# Mutating a nanobody against a MxaD family protein

The site on this MxaD family protein posed a mixed chemical problem: a binder had to cover exposed phenylalanine, proline and aliphatic side chains while accommodating the acids and lysines beside them. Burying the former is favorable, but taking water from the latter is costly without a polar partner.

The target sequence: MLKAQAQTVIIAPSNDVWELIGGFNSLPDWLPFIRESKLSEGGRVRTLQSHKGDKIIERLEGFSEDKTFYSYSIINAPFPVSSYLSTISVKAIDDKSCQVTWFGSFMADDSVKDSDVIELFTTIYSDGLKELSNNFV

The starting nanobody: DVQLVESGGGLVQPGGSLRLSCVASGFAFSVYTMGWVRQAPGKGLEWVSEISYTGDTNYADSVKGRFAISRDNAKNTLYLQMNRLKPEDTAVYYCARGEYFPPRFSYAGQGTQVTVSS

Folding the sequences together gives this model.
């Protein structure tokens, strides 16, 4: 089981950041990778359209408003992984700042190197968190 | 740091063939879509071809059936086989990495000149 993680500190209250990112349908609001998101299955499934035209279908696996995190899996996506489970979370540092952590676990497809898949998702997570930070300048 | 080093360009007569190479380093080549773009004199960049990490290929209409993109992940190398070359194929050819975030492609190399002339 391979792992990737990124984190960033945002100079904004944790509740403000969670308000932007905590909805399972909110990815297009802050993540430039995603152009569109639609919910189905009672809100438990999101169907995403990426800017480069990919369709990505994901399932909500866990959610906590109190602890400000959610976890999700991939039903179908053009990534070289299986058994994908990821979590995004917000934790207050103080009244005016927070840490956002985005991490995942997965298996790499046989056709690609394990280290390449780890780098891929580390880059996606870190670039996504950089774009998130830009919303709170 | 991302590095892309293009080679294989040159002067060729119409109807000739060339094979371009791009050696990549500084990133996880095997999981990125890779592509070729070109810039003719006095013109903007034109997308030519791309190949996904699974080997799926796509081509601009102007080169379909004449150009073949391929990759060797073990050598971190992207190729473009160019056949039945025409004067309108004259351009600097750049290797490009497909991006997951906009813009769709990024470039790092100097390119390689292809000139198709009698």

All structures and binding outcomes here were computed, and none was measured experimentally. Residues are numbered sequentially along each chain, not by an antibody convention. A script made each candidate by mutating the incumbent, the best binder so far.

Candidate 1 changed tyrosine 100 to phenylalanine. The tyrosine had rested against target Phe33, Phe79, Leu120 and Ile124. With this mutation, the binder's predicted hold loosened. No reliable pose emerged. The hydroxyl apparently mattered, although the contacts did not show why.

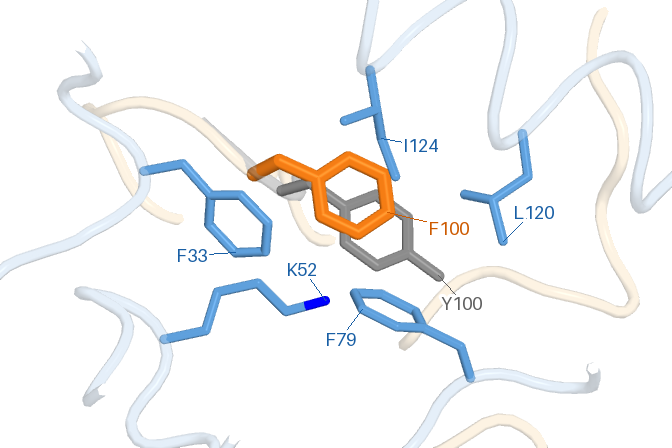
Tyrosine 100 to phenylalanine, with the old side chain gray, the new one orange, and target residues including Phe33, Phe79 and Leu120 blue. In every panel, a dashed line is a polar contact in that particular model; only those that persist from model to model count as bonds in the text.

Candidate 2 changed phenylalanine 101 to serine and proline 103 to serine. The phenylalanine had covered target Leu31, Pro32, Phe33, Asp127 and Gly128, while the proline had no consistent partner. Judged against the incumbent, the pair conferred diminished predicted binding. The binder's placement became uncertain, plausibly through lost aromatic packing, though a more flexible loop could have contributed.

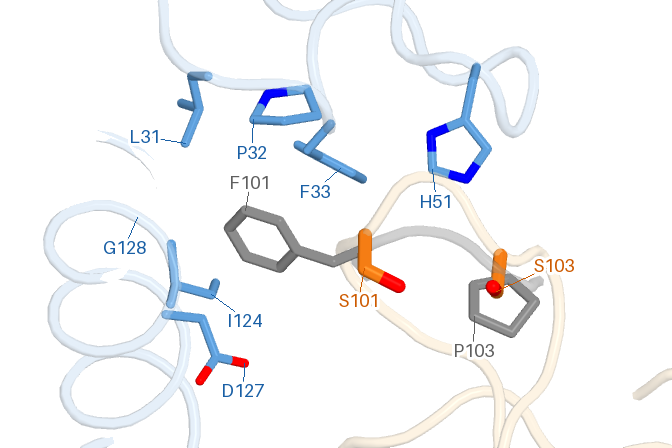
Phenylalanine 101 to serine and proline 103 to serine, near target Pro32, Phe33 and His51.

Candidate 3 changed valine 31 to isoleucine. The valine had sat among target Pro80, Val112, Asp116 and Leu120. In the modelled complex, this was an affinity-reducing change. It gave no dependable pose, perhaps because the niche lacked room for another carbon.

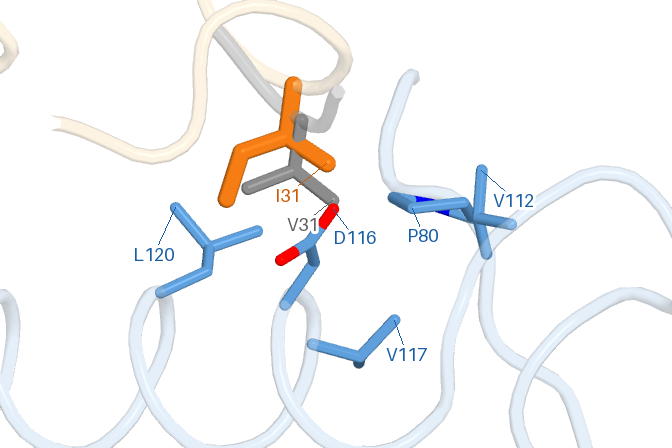
Valine 31 to isoleucine, among target Pro80, Val112, Asp116 and Leu120.

Candidate 4 changed serine 30 to aspartate and tyrosine 53 to tryptophan. The serine had hydrogen-bonded to target Asp116, and the tyrosine to the backbone of target Phe79 while leaning on Pro80. What the pair did to predicted binding was weaken it. The pose was unresolved. Repulsion between the new carboxylate and target Asp116 was a plausible cause, but neither mutation was tested alone.

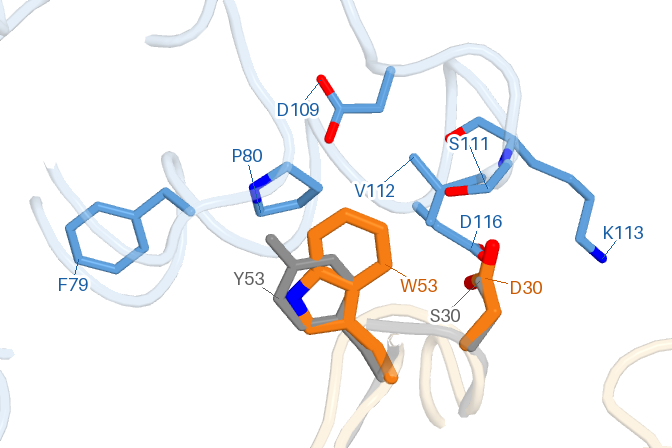
Serine 30 to aspartate and tyrosine 53 to tryptophan, laid onto the incumbent's pose beside target Phe79, Pro80 and Asp116.

Candidate 5 changed serine 30 to isoleucine and tyrosine 53 to phenylalanine, replacing the same partners of target Asp116, Phe79 and Pro80. With these mutations, the modelled hold loosened. No trustworthy pose remained. Neither new side chain could hydrogen-bond, but which substitution mattered was unclear.

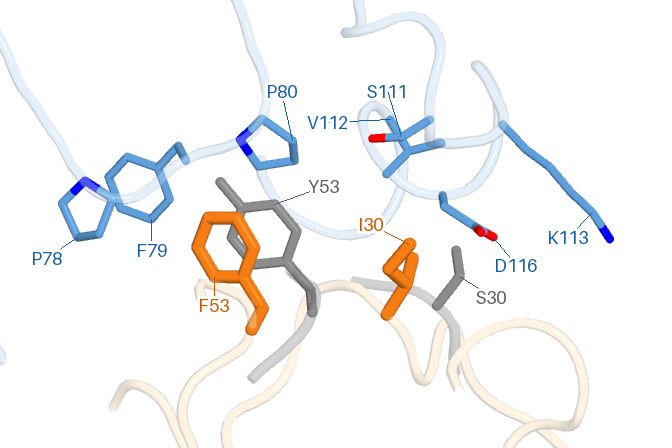
Serine 30 to isoleucine and tyrosine 53 to phenylalanine, near target Phe79, Pro80 and Asp116.

Candidate 6 changed alanine 28 to tyrosine and phenylalanine 101 to tyrosine. The alanine had touched target Asp116 and Glu119, and the phenylalanine the patch around target Phe33 and Gly128. Against the incumbent, the pair conferred essentially no change in predicted binding and was not kept. Binder Tyr28 touched only target Asp116, while binder Tyr101 retained the ring's packing, reached target Ile124, and hydrogen-bonded to the backbones of Ile124 and Gly128. Those bonds may merely have repaid the cost of desolvating the hydroxyl, or offset a loss at position 28.

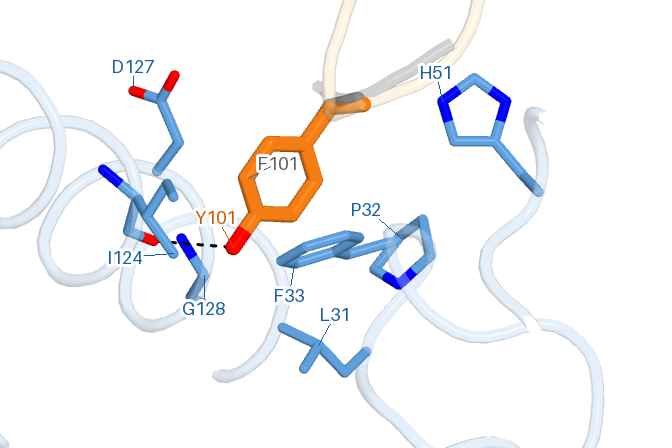
Phenylalanine 101 to tyrosine, beside target Phe33, Ile124 and Gly128.

Candidate 7 changed tyrosine 53 to aspartate and phenylalanine 101 to leucine. The rings had met the target around Pro80 and Phe33, respectively. This variant was computed to be affinity-reducing. The binder could not be placed reliably; either a charge beside a nonpolar loop or the loss of flat packing surfaces could have been responsible.

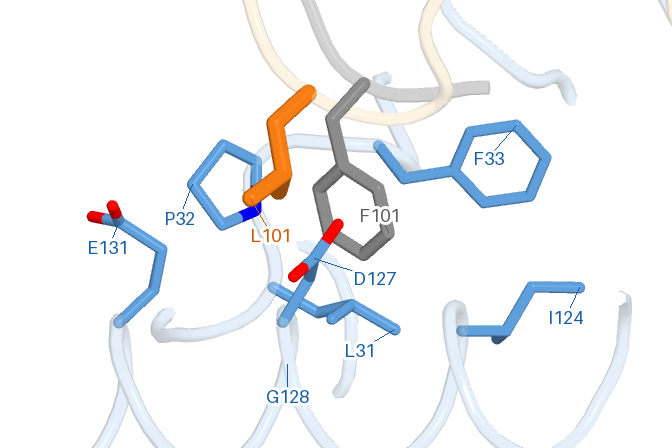
Phenylalanine 101 to leucine, near target Pro32, Phe33 and Asp127.

Candidate 8 changed tyrosine 53 to methionine. The tyrosine had bonded to the backbone of target Phe79 and lain against Pro80. What this did to predicted binding was strengthen it, and the candidate became the incumbent. Binder Met53 still touched target Pro80 but lacked the hydrogen bond, and binder Val31 lost contact with target Val112. The bond was evidently dispensable, and a side chain without the hydroxyl may have fitted this nonpolar surface better.

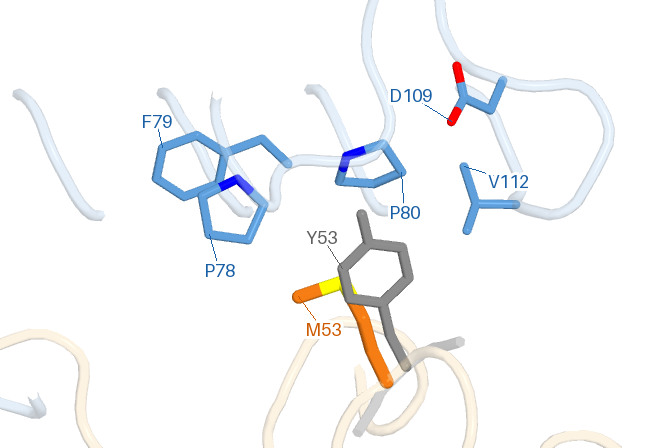
Tyrosine 53 to methionine, beside target Phe79, Pro80 and Val112.

Candidate 9 changed alanine 28 to glycine. In the new incumbent, the alanine had touched target Asp116 and Glu119, its backbone hydrogen-bonding to the latter. With this mutation, the predicted hold loosened greatly. No credible pose was found. Losing the methyl group may have cost packing or, in this background, left the loop too mobile.

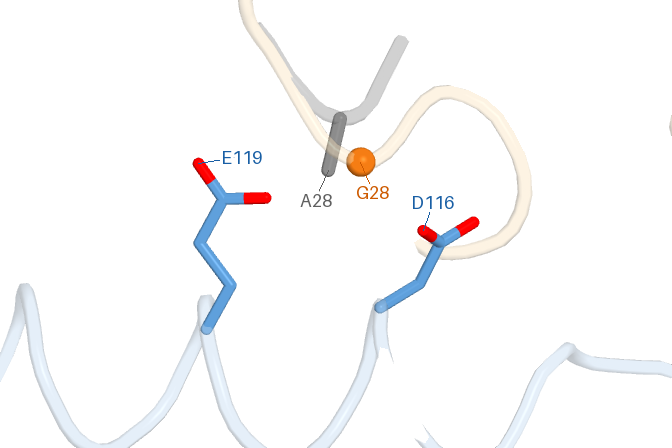
Alanine 28 to glycine, opposite target Asp116 and Glu119.

Candidate 10 changed tyrosine 100 to arginine and phenylalanine 101 to threonine. The tyrosine had contacted target Phe33, Phe79 and Leu120, and the phenylalanine its patch around target Pro32. Relative to the incumbent, the pair conferred diminished computed binding. Binder Arg100 reached only target Leu120, and binder Thr101 found no lasting partner. The pose shifted, adding contacts at binder Ser30 and Val31 but breaking hydrogen bonds to target Glu119 and Lys52. Polar side chains probably covered this hydrophobic surface poorly.

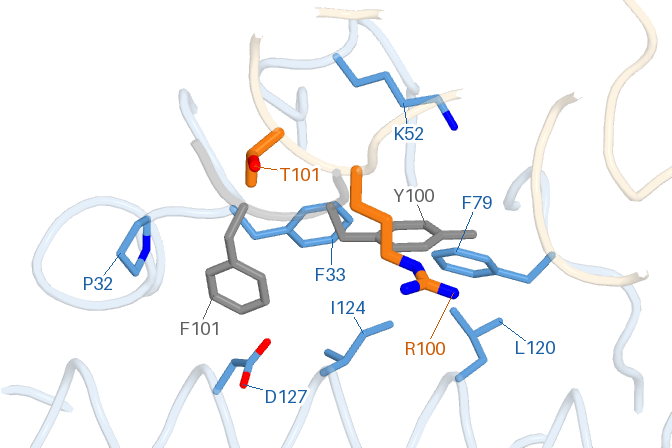
Tyrosine 100 to arginine and phenylalanine 101 to threonine, near target Phe33, Phe79 and Leu120.

Candidate 11 changed phenylalanine 101 to serine and proline 102 to phenylalanine. The original ring had covered the patch around target Phe33, and the proline had touched target Pro32 and His51. For the modelled complex, this was a strongly affinity-reducing change. The pose was indeterminate, suggesting that a ring one position along could not make up for what was removed.

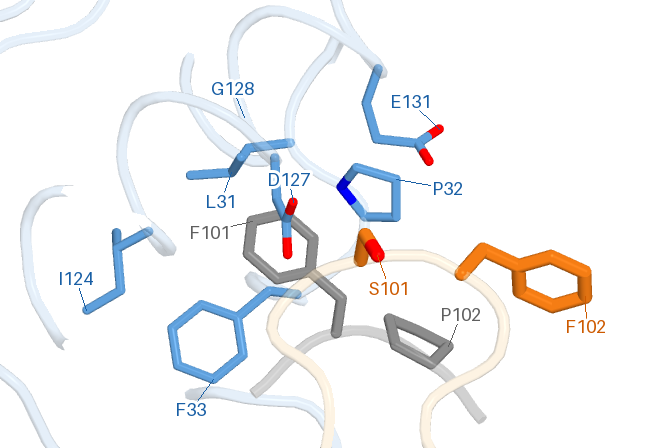
Phenylalanine 101 to serine and proline 102 to phenylalanine, beside target Leu31, Pro32 and Phe33.

Candidate 12 changed alanine 28 to arginine and proline 102 to asparagine. The alanine had met target Asp116 and Glu119, and the proline target Pro32 and His51. The predicted effect on binding was to weaken it severely. No convincing arrangement formed, despite arginine's complementary charge. Its bulk, or the asparagine in the other loop, may have been responsible.

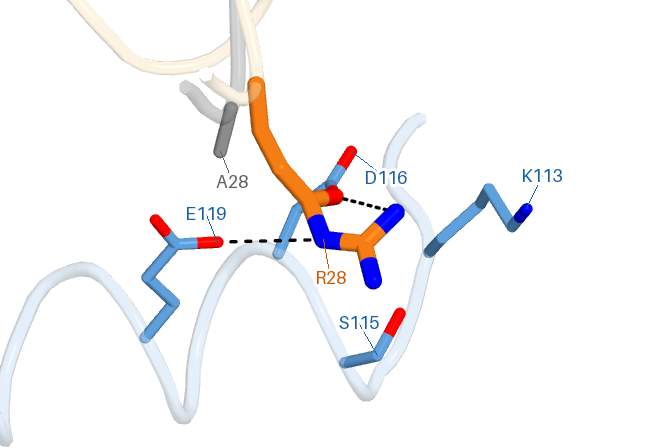
Alanine 28 to arginine, near target Lys113, Asp116 and Glu119.

Candidate 13 changed alanine 28 to glycine and proline 102 to glutamate. Again, the alanine had engaged target Asp116 and Glu119, and the proline target Pro32 and His51. With both mutations, the predicted hold tightened greatly, and both were carried forward. Binder Gly28 kept the backbone bond to target Glu119, and binder Glu102 lay against target His51. The pose shifted: binder Ser30 gained packing with target Val112 and hydrogen bonds to Lys113 and Asp116, while binder Thr33, Tyr100 and Phe101 released target Lys52, Phe33 and Leu31, respectively. Since glycine alone had fared badly, glutamate made the difference in that background, perhaps by letting the binder reseat. Whether glycine itself helped remained unknown.

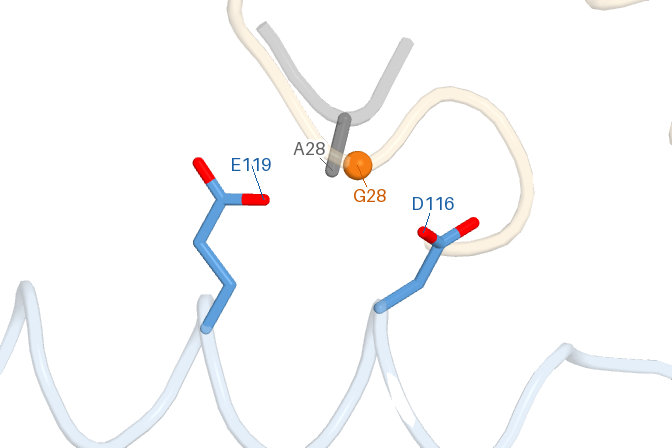
Alanine 28 to glycine, beside target Asp116 and Glu119.

Candidate 14 changed phenylalanine 27 to histidine. The phenylalanine had only grazed target Glu119. Judged against the incumbent, the mutation conferred diminished predicted binding. The histidine settled against target Glu119, and the backbone bond from binder Gly28 switched from that residue to target Asp116. The new contact may have displaced the loop from a better position.

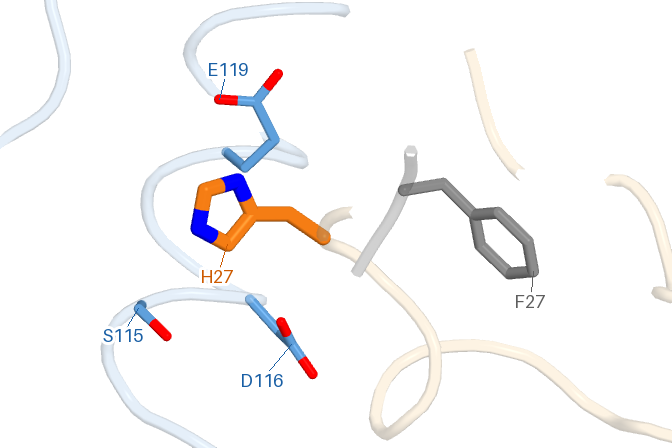
Phenylalanine 27 to histidine, near target Ser115, Asp116 and Glu119.

Candidate 15 changed serine 52 to glycine and methionine 53 to tryptophan. The serine had no persistent target contact, while the methionine by then touched target Pro80 and Val112. In the modelled complex, the pair was affinity-enhancing, and it was kept. Binder Gly52 likewise had no regular partner, but Trp53 retained the methionine's contacts and added target Phe79 and Asp109. The broad indole probably buried more surface, possibly helped by the glycine. Its different fate in candidate 4 could have reflected the aspartate introduced there or the earlier background.

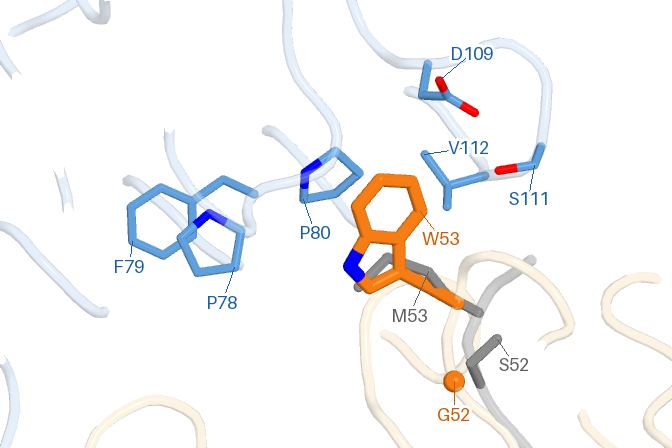
Serine 52 to glycine and methionine 53 to tryptophan, beside target Phe79, Pro80, Asp109 and Val112.

Candidate 15 was the best design overall, carrying Gly28, Gly52, Trp53 and Glu102. It was predicted to bind far better than the starting nanobody, with a confidently modelled interface.

Its sequence: DVQLVESGGGLVQPGGSLRLSCVASGFGFSVYTMGWVRQAPGKGLEWVSEIGWTGDTNYADSVKGRFAISRDNAKNTLYLQMNRLKPEDTAVYYCARGEYFEPRFSYAGQGTQVTVSS

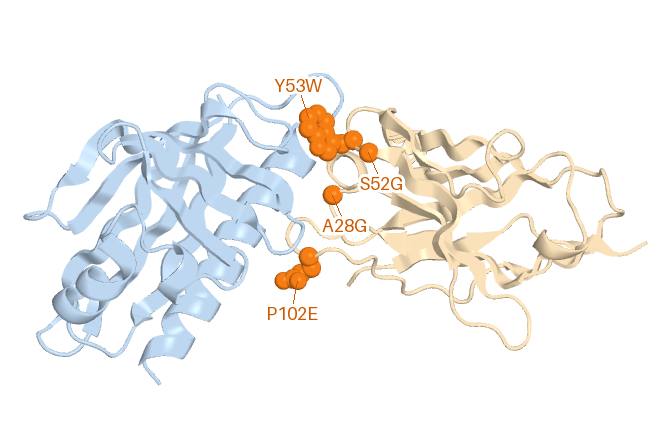
The final complex, with the target pale blue, the binder pale orange, and side chains that differ from the start as orange spheres.

For this target, the predictions favored a nonpolar core with a hydrogen-bonded rim. The core used binder Trp53, beside Gly52, over target Phe79 and Pro80; a compact binder Val31 between target Pro80 and Leu120; tyrosine at binder position 100; and an aromatic ring at 101 near target Phe33. At the rim, the small, polar binder Ser30 bonded to target Lys113 and Asp116, and the binder backbone at 28 and 101 bonded to target Glu119 and to His51 and Lys52, respectively. Glycine at 28 was favored only alongside glutamate at 102. The predictions disfavored isoleucine at 31, histidine at 27, phenylalanine at 100, and every combination that replaced Ser30 or removed the ring at 101.